Designing a nanobody against the endoribonuclease VapD

A methionine sits on a loop of the bacterial endoribonuclease VapD, offering a flexible, greasy side chain to anything that docks there. Around it, strands, loops and helices make up the site that our 116-residue nanobody faces. Every structure and every effect on binding described here is a computed prediction, not a measurement.

The target sequence is: MYAIAFLVVKDTQDYHPKGVQQAYTDIGAVLAKFGFVRTQGSLYINMNEDMANLFQAMNALKQLAWISQSVRDIRAFRIEQWSDFTDFIRN

The starting nanobody is: QVQLQESGGGLVQAGGSLRLSCVASGRTISDDQLVWFRQAPGKERKFVAAIYQEKTLYAESVKGRFTISRDNAKNTVHLQMNSLKPEDTAVYYCHSYDVKTGREYWGKGTQVTVSS

The predicted pose of the binder on its target:
């Protein structure tokens, strides 16, 4: 499966008309059109390993006027599985 | 017209089991990415489980308790929910994504209520 992870920088209010929270929502809406579903936080998963589709999703994000100034790190991974250790670490 | 229809929700005591079904009409969903989401009152819709081809993915909170599966002959995706907890109380939504066209489809949801 392909995974996308990203970080919206805290000074996004200077670039996005409606701030950090809306930047996350808008990015999520774009990714959803390419079959990426949010599993937790800013982690998006597509179970279809289609590299052309991944590239088209990145091109769609590139068209957002504020994207280059609001997103510091956007990375894509090919992964076999995923685990959440939050409860394990906290207990 | 394409429709997804969930069923199998209801009231159940903690520790009990339910089996949700989502039947599609108007198109075949056997090649889609199929996802169950849930939404508790006043909260955002959250990922529960997904299936695509022979691969499955689960939210950590449901691993070992829930099983997603599909029946291609009946054009249906299922969610078997075991060891239910009050925090599983939500409206459960079926979602399909057509990987060939980029179109997505949503069901209307089915209520699951788990009493302590």
């Amino acid at each position: 499966m392909y995974a996308i992870a990203f970080l919206v920088v805290k000074d996004t209010q200077d670039y996005h008309p409606k701030g950090v929270q809306q930047a996350y929502t808008d990015i999520g809406a774009v990714l959803a059109k390419f079959g990426f579903v949010r599993t937790q936080g800013s982690l998006y998963i597509n179970m279809n390993e289609d590299m052309a589709n991944l590239f088209q999703a990145m091109n769609a994000l590139k068209q957002l006027a504020w994207i280059s100034q609001s997103v510091r790190d956007i990375r894509a991974f090919r992964i076999e599985q995923w685990s959440d250790f939050t409860d394990f670490i906290r207990n | 017209q394409v429709q997804l229809q969930e069923s199998g929700g209801g009231l159940v005591q903690a520790g009990g089991s339910l089996r949700l079904s989502c039947v599609a009409s108007g198109r075949t969903i056997s090649d889609d990415q199929l996802v169950w989401f849930r939404q508790a009152p006043g909260k955002e819709r959250k990922f529960v489980a997904a299936i695509y081809q022979e691969k499955t993915l689960y939210a950590e909170s449901v691993k070992g308790r829930f099983t997603i599966s599909r029946d291609n002959a009946k054009n249906t995706v299922h969610l078997q929910m075991n060891s239910l907890k009050p925090e599983d109380t939500a409206v459960y939504y079926c979602h399909s994504y057509d990987v060939k066209t980029g179109r997505e489809y949503w069901g209307k949801g089915t209520q699951v209520t788990v009493s302590s």

Residues are numbered sequentially along each chain, without an antibody numbering scheme. That methionine is the target's Met47. The nanobody meets the site with its framework as well as its binding loops, CDR1, CDR2 and CDR3. Each design makes one or more replacements in the current lead, the best binder so far, which is initially the starting nanobody.

1. Is the nanobody a worse binder after A50Y in CDR2? Result: Yes, it is predicted to bind far worse. The binder's Ala50 only grazes the target's Met47, and with tyrosine there the complex has no reliable arrangement. A large ring may not fit so close to the methionine.

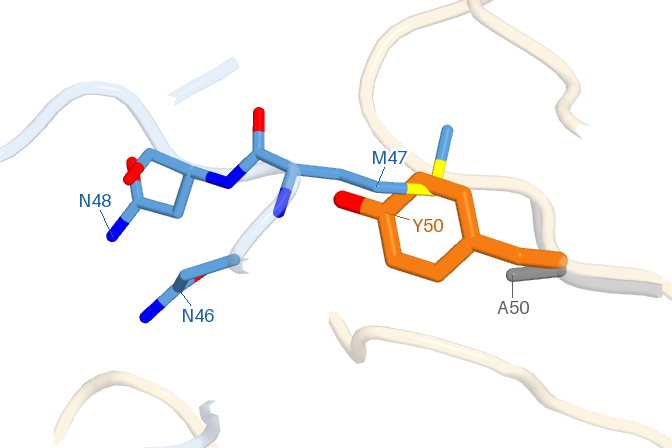
A50Y, overlaid on the earlier pose near target Asn46, Met47 and Asn48, with the old side chain gray, the new one orange and the target's residues blue. These views use one predicted model apiece and draw its polar contacts as dashes; only those that persist from model to model count as bonds in the text.

2. If K55M goes into CDR2, is the complex more or less stable? Result: Much less stable, by prediction. The binder's Lys55 forms a salt bridge with Glu49 on a target loop. Methionine is similarly long but uncharged, and the variant finds no convincing pose, which suggests that the charge pair matters.

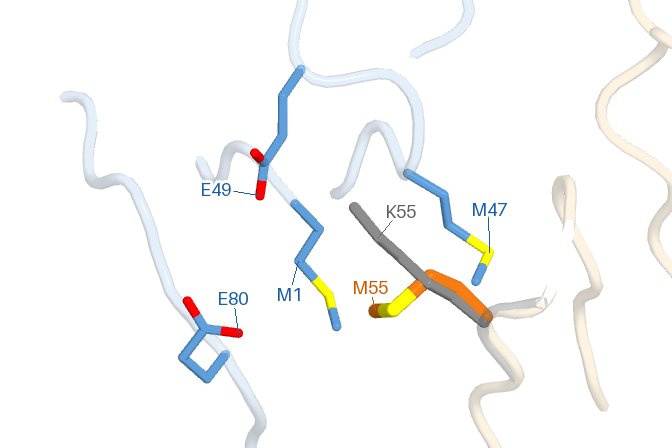
K55M, overlaid on the earlier pose near target Met1, Met47, Glu49 and Glu80.

3. If Y52W, Y58S and Y97P are the only differences from the current lead, does binding remain the same? Result: No, predicted binding falls sharply. In CDR2, Tyr52 lies against the target's Met47 and Asn48 and hydrogen-bonds to the latter, while Tyr58 just brushes its Trp82. In CDR3, Tyr97 rests on target Lys33, Phe34 and Gly35 and hydrogen-bonds to the backbone of Lys33 and Gly35. No dependable pose remains, and no single replacement can be blamed.

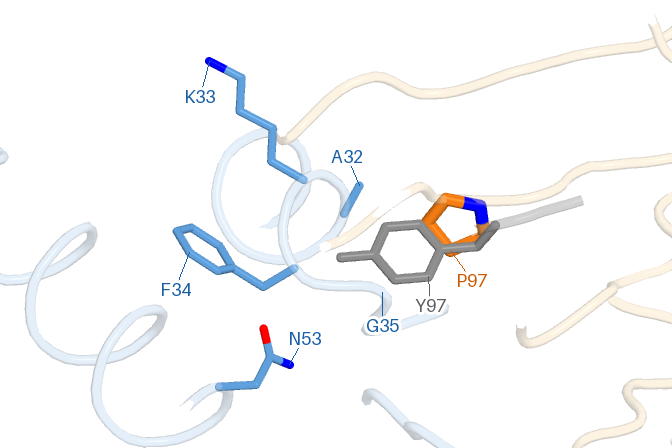
Y97P beside target Ala32, Lys33, Phe34, Gly35 and Asn53.

4. What does Y97E alone do to affinity for the target? Result: It greatly reduces predicted affinity. The model cannot place this variant with confidence. Glutamate lacks the flat ring that tyrosine lays across target Lys33 to Gly35, and its negative charge is probably a poor partner for backbone carbonyls.

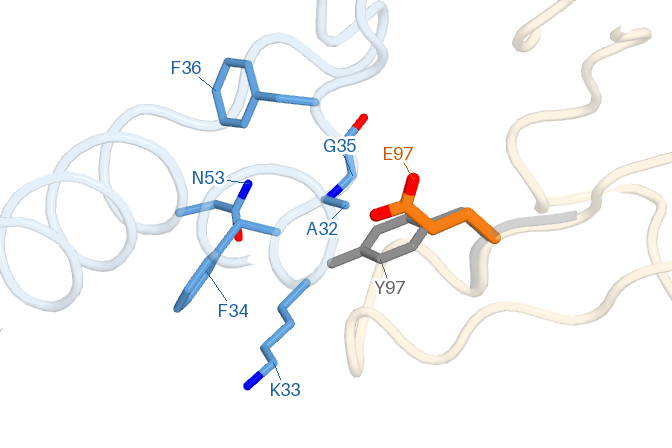
Y97E, overlaid on the earlier pose near target Ala32 to Phe36 and Asn53.

5. Is the version with I51Y, Y52M and Y97Q a better binder than the current lead? Result: No, it is predicted to be a far poorer one. The binder's Ile51, in CDR2, scarcely reaches the target's Met47, but both replaced tyrosines make substantial contacts. Losing their rings could explain why no clear pose emerges, though the three effects cannot be separated.

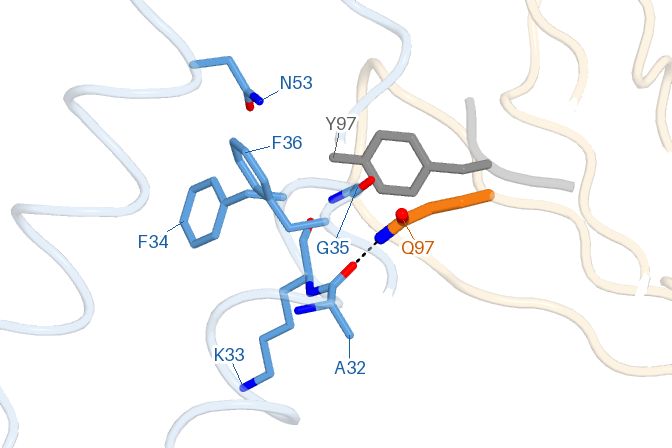
Y97Q beside target Ala32 to Phe36 and Asn53.

6. Does the nanobody bind worse after L57Q in CDR2? Result: Yes, the prediction is worse. The binder's Leu57 nestles against a hydrophobic patch formed by target Met1, Ile45, Met47 and Trp82. With glutamine, the nanobody docks differently, and the new residue lies against Asn46 and Met47 and hydrogen-bonds to the backbone of Gly35 and Met47. These new bonds apparently do not make up for leaving the original pose.

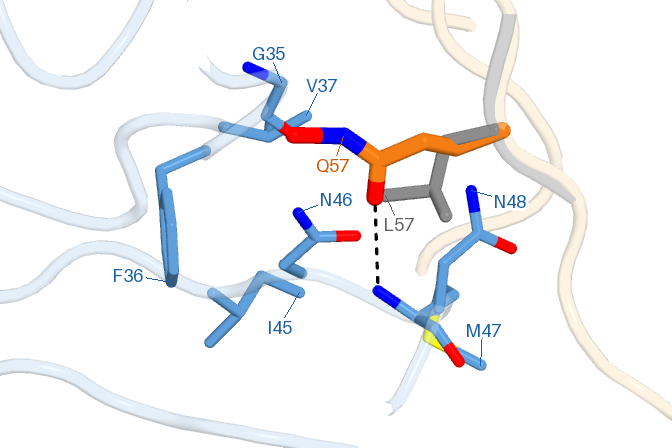
L57Q, with the old binder overlaid on the new pose, near target Gly35 to Val37 and Ile45 to Asn48.

7. Would Y97T make the complex more or less stable? Result: Far less stable in the model, with no trustworthy pose. Threonine keeps a hydroxyl, but on a much shorter side chain. It presumably cannot both cover target Lys33 to Gly35 and reach their backbone as the binder's Tyr97 does.

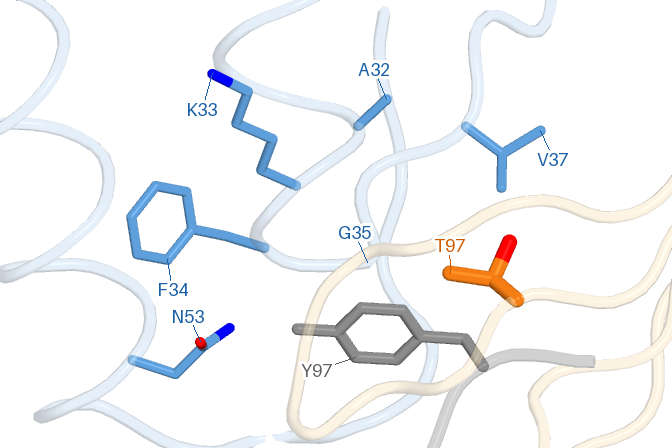
Y97T beside target Ala32 to Gly35, Val37 and Asn53.

8. With Y52L, Y97R and G102K together, does binding stay the same? Result: No, it is expected to drop steeply. The binder's Gly102, in CDR3, makes only glancing contact with the target's Lys33, and the variant docks too uncertainly to show what lysine does there. Removing Tyr97 may be enough to explain the loss, so this says little about the other two replacements.

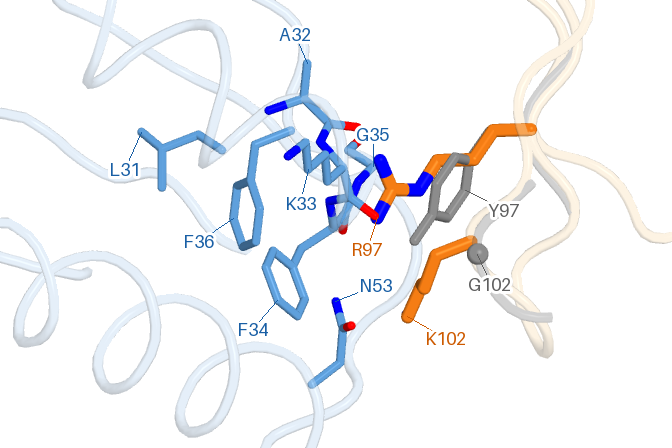
Y97R and G102K, overlaid on the earlier pose near target Leu31 to Phe36 and Asn53.

9. What does G102R do to affinity? Result: It raises predicted affinity. Where glycine has no side chain to offer, arginine stretches along the target's Phe34 and hydrogen-bonds to Asn53 and Gln56, all in helices. Its long stem suits an aromatic neighbor and its tip suits amide oxygens, which likely explains the gain. This design becomes the current lead.

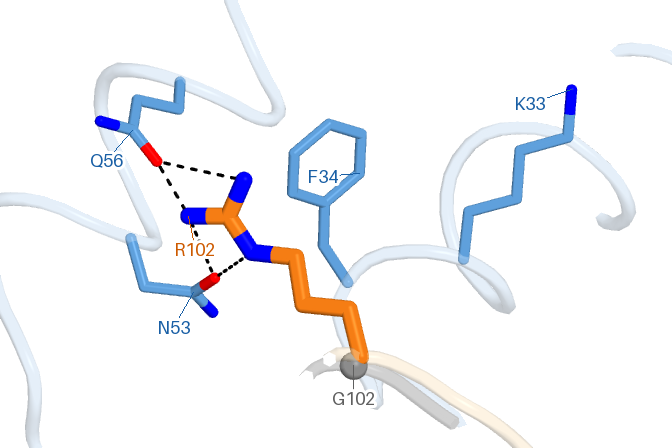
G102R beside target Lys33, Phe34, Asn53 and Gln56.

10. Is the Y52F version a better binder than the current lead? Result: No, they are predicted to be on par. The binder's Phe52 still lies against target Met47 and Asn48, but gives up the hydrogen bond to Asn48. The hydroxyl therefore looks dispensable. The lead keeps tyrosine.

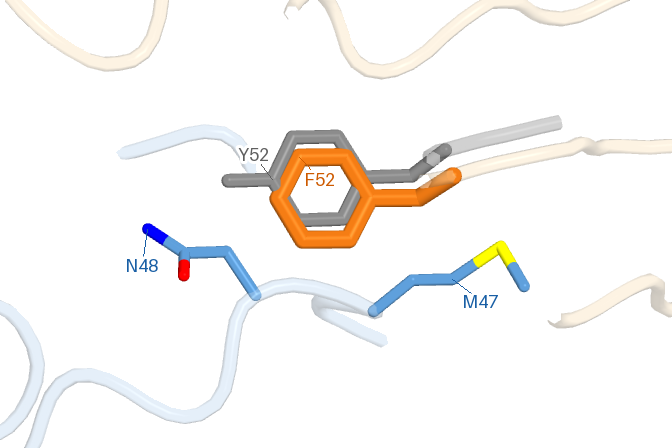
Y52F beside target Met47 and Asn48.

11. Is the nanobody a worse binder after Y58Q? Result: No, it is modelled to bind about the same. In the current lead, Tyr58 has no consistent contact with the target, and glutamine makes none either. The replacement is not carried forward.

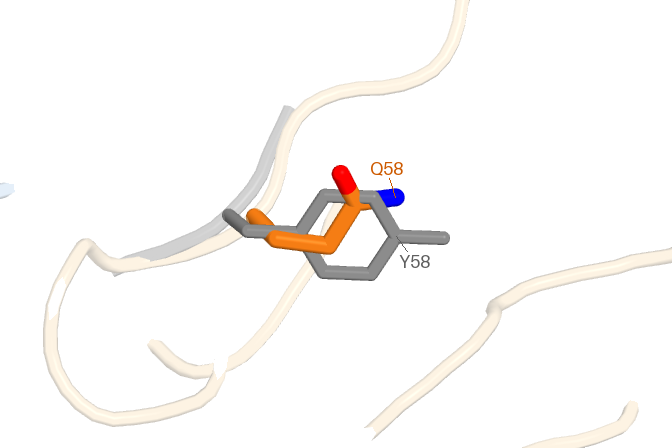
Y58Q, with no target residue close enough to be drawn.

12. If I51S, Y52A and Y97M go in together, is the complex more or less stable? Result: Much less stable, as computed. The binder's Ser51 hardly touches target Met47, just like isoleucine. Ala52 keeps Met47 but loses Asn48, and Met97 keeps some packing but loses Phe34 and the backbone hydrogen bonds.

Elsewhere, the binder's Gln53 picks up target Asn48, and its Gln33 settles against Gly35 while losing the hydrogen bond to Met47. Binder Phe37 and Leu57 also part from target Val37 and Met1, respectively. The interface seems to loosen broadly, with no one replacement isolated as the cause.

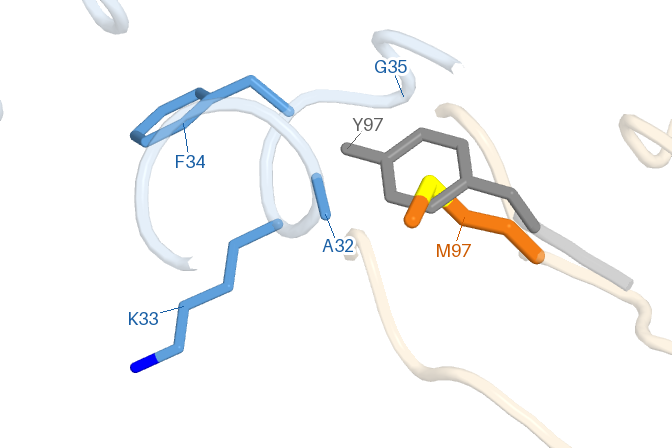
Y97M beside target Ala32, Lys33, Phe34 and Gly35.

13. If L57T is the only difference from the current lead, does binding remain the same? Result: No, predicted binding decreases greatly, and no reliable pose is found. Threonine is shorter and more polar than leucine. In this setting, it may leave too much of the target's Met1, Ile45, Met47 and Trp82 uncovered.

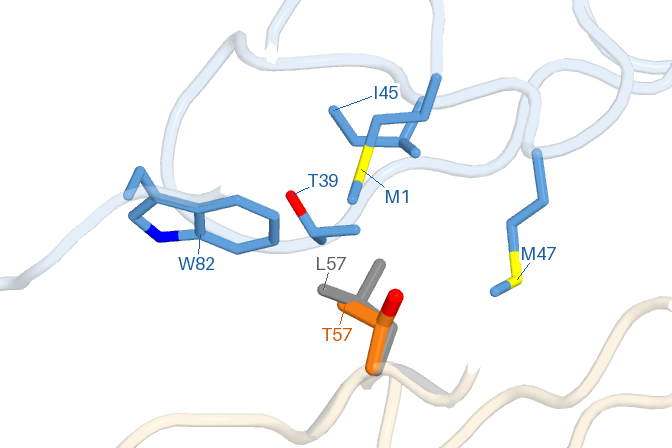
L57T, overlaid on the earlier pose near target Met1, Thr39, Ile45, Met47 and Trp82.

14. What do Q33F, A50W and R102W do to affinity? Result: They reduce it severely in the prediction, leaving the docking uncertain. The binder's Gln33, in CDR1, hydrogen-bonds to the backbone of target Gly35 and Met47, which a phenylalanine side chain cannot do. The design also puts bulk at position 50 and removes the arginine that reaches target Asn53 and Gln56. Any of these could contribute.

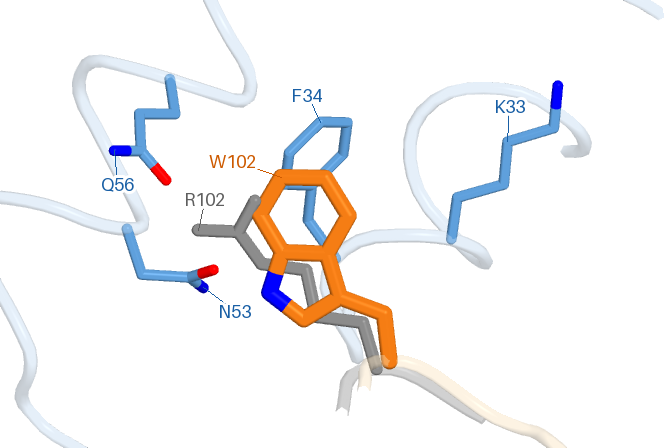
R102W, overlaid on the earlier pose near target Lys33, Phe34, Asn53 and Gln56.

15. Is the I51V version the better binder? Result: No, the two are expected to bind about equally. Isoleucine and valine are both branched and hydrophobic, and both only skim the target's Met47, so little changes. The lead keeps isoleucine.

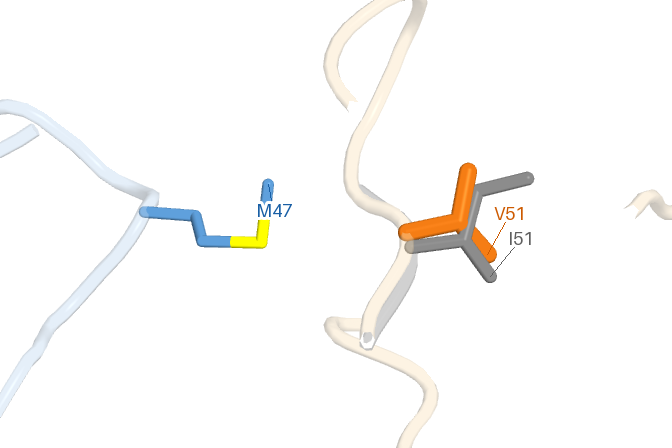
I51V beside target Met47.

16. Does T56Y in CDR2 make the nanobody a worse binder? Result: No, predicted binding is about the same. Tyrosine, like threonine, stays at the fringe of the target's Met47. The binder's Gln33 gains packing against that methionine without a clear benefit, and the current lead stands.

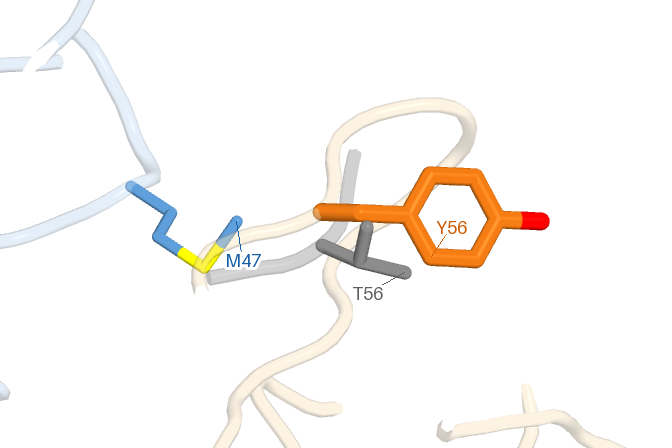
T56Y beside target Met47.

17. Would Y52F, T56W and L57T together make the complex more or less stable? Result: More stable, by prediction, and this design becomes the current lead. The binder's Phe52 holds on to target Met47 and Asn48 without the hydrogen bond, and Trp56 only grazes Met47. Thr57 keeps Met1 and Met47, gives up Ile45, and hydrogen-bonds to Trp82. The binder's framework Phe47 now presses against target Ile45 and Trp82, and its Gln33 against Met47.

Alone, Y52F is neutral and L57T is strongly unfavorable, while T56W has no separate test, so the credit goes to the combination. Phe47 may be covering surface that leucine vacates, but the contacts do not show why this works here and not with L57T alone.

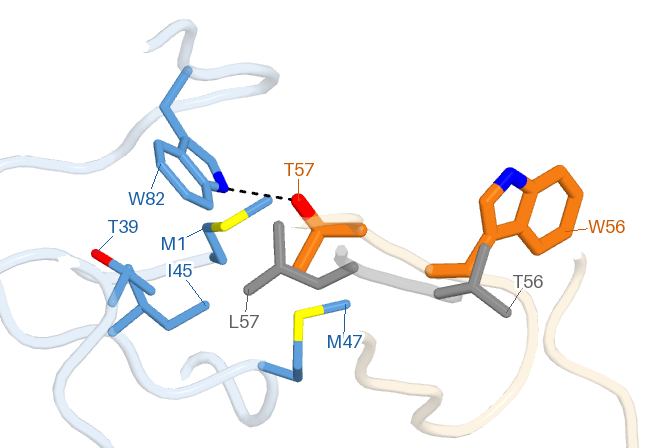
L57T and T56W beside target Met1, Thr39, Ile45, Met47 and Trp82.

18. With V35N, F52W and R102I as the only differences, does binding remain the same? Result: No, it is predicted to fall a long way, and no convincing pose survives. The binder's Val35, in CDR1, sits just within reach of target Val37. Tryptophan enlarges the ring facing Met47 and Asn48, and isoleucine cannot make arginine's hydrogen bonds to Asn53 and Gln56. The individual costs are unresolved, and the lead is unchanged.

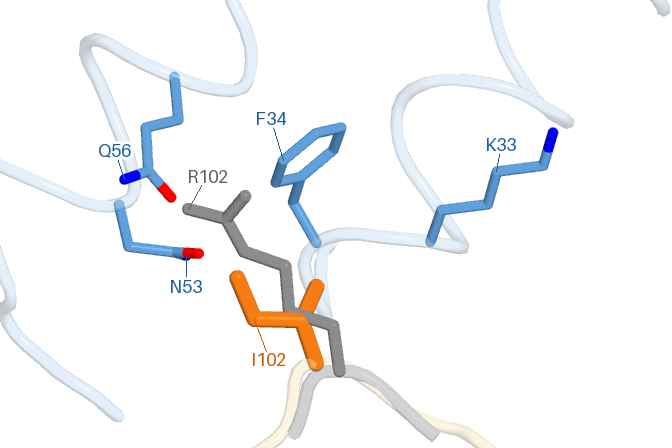
R102I beside target Lys33, Phe34, Asn53 and Gln56.

The best design overall is design 17, carrying Y52F, T56W, L57T and G102R. It is predicted to bind far better than the starting nanobody, although its modelled interface is only moderately certain.

Its sequence is: QVQLQESGGGLVQAGGSLRLSCVASGRTISDDQLVWFRQAPGKERKFVAAIFQEKWTYAESVKGRFTISRDNAKNTVHLQMNSLKPEDTAVYYCHSYDVKTRREYWGKGTQVTVSS

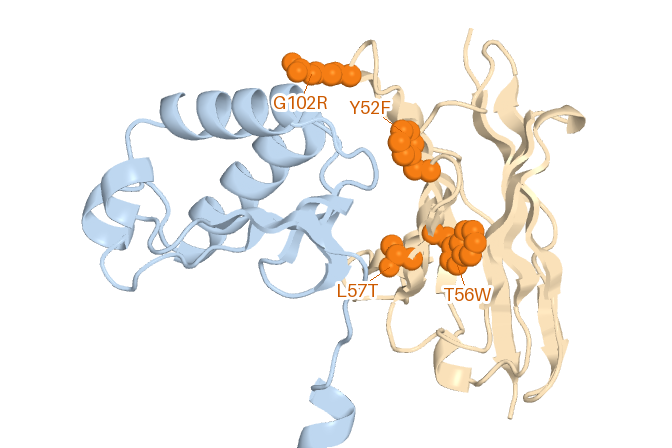
The whole final complex, with the target pale blue, the binder pale orange and the side chains that differ from the start as orange spheres.

So what does VapD want from a binder? In CDR3, the predictions favor tyrosine at 97, covering target Lys33 to Gly35 and bonding to the backbone there, and arginine at 102, reaching past Phe34 to Asn53 and Gln56. In CDR2, they favor lysine at 55 opposite Glu49, a small residue at 50, and a tyrosine or phenylalanine ring at 52 against Met47 and Asn48. Facing the target's Met1 and Trp82, position 57 does well with leucine, or with threonine when Phe52 and Trp56 accompany it.

The best model also keeps binder Gln33 bonded to the target backbone, framework Phe37 and Phe47 against the target's strands, and Glu44 paired with target Arg38, though none of these is tested alone. Binder positions 51, 56 and 58 tolerate the single replacements tried. The predictions argue against replacing Tyr97, removing the charge at 55, crowding position 50, or making position 57 polar on its own.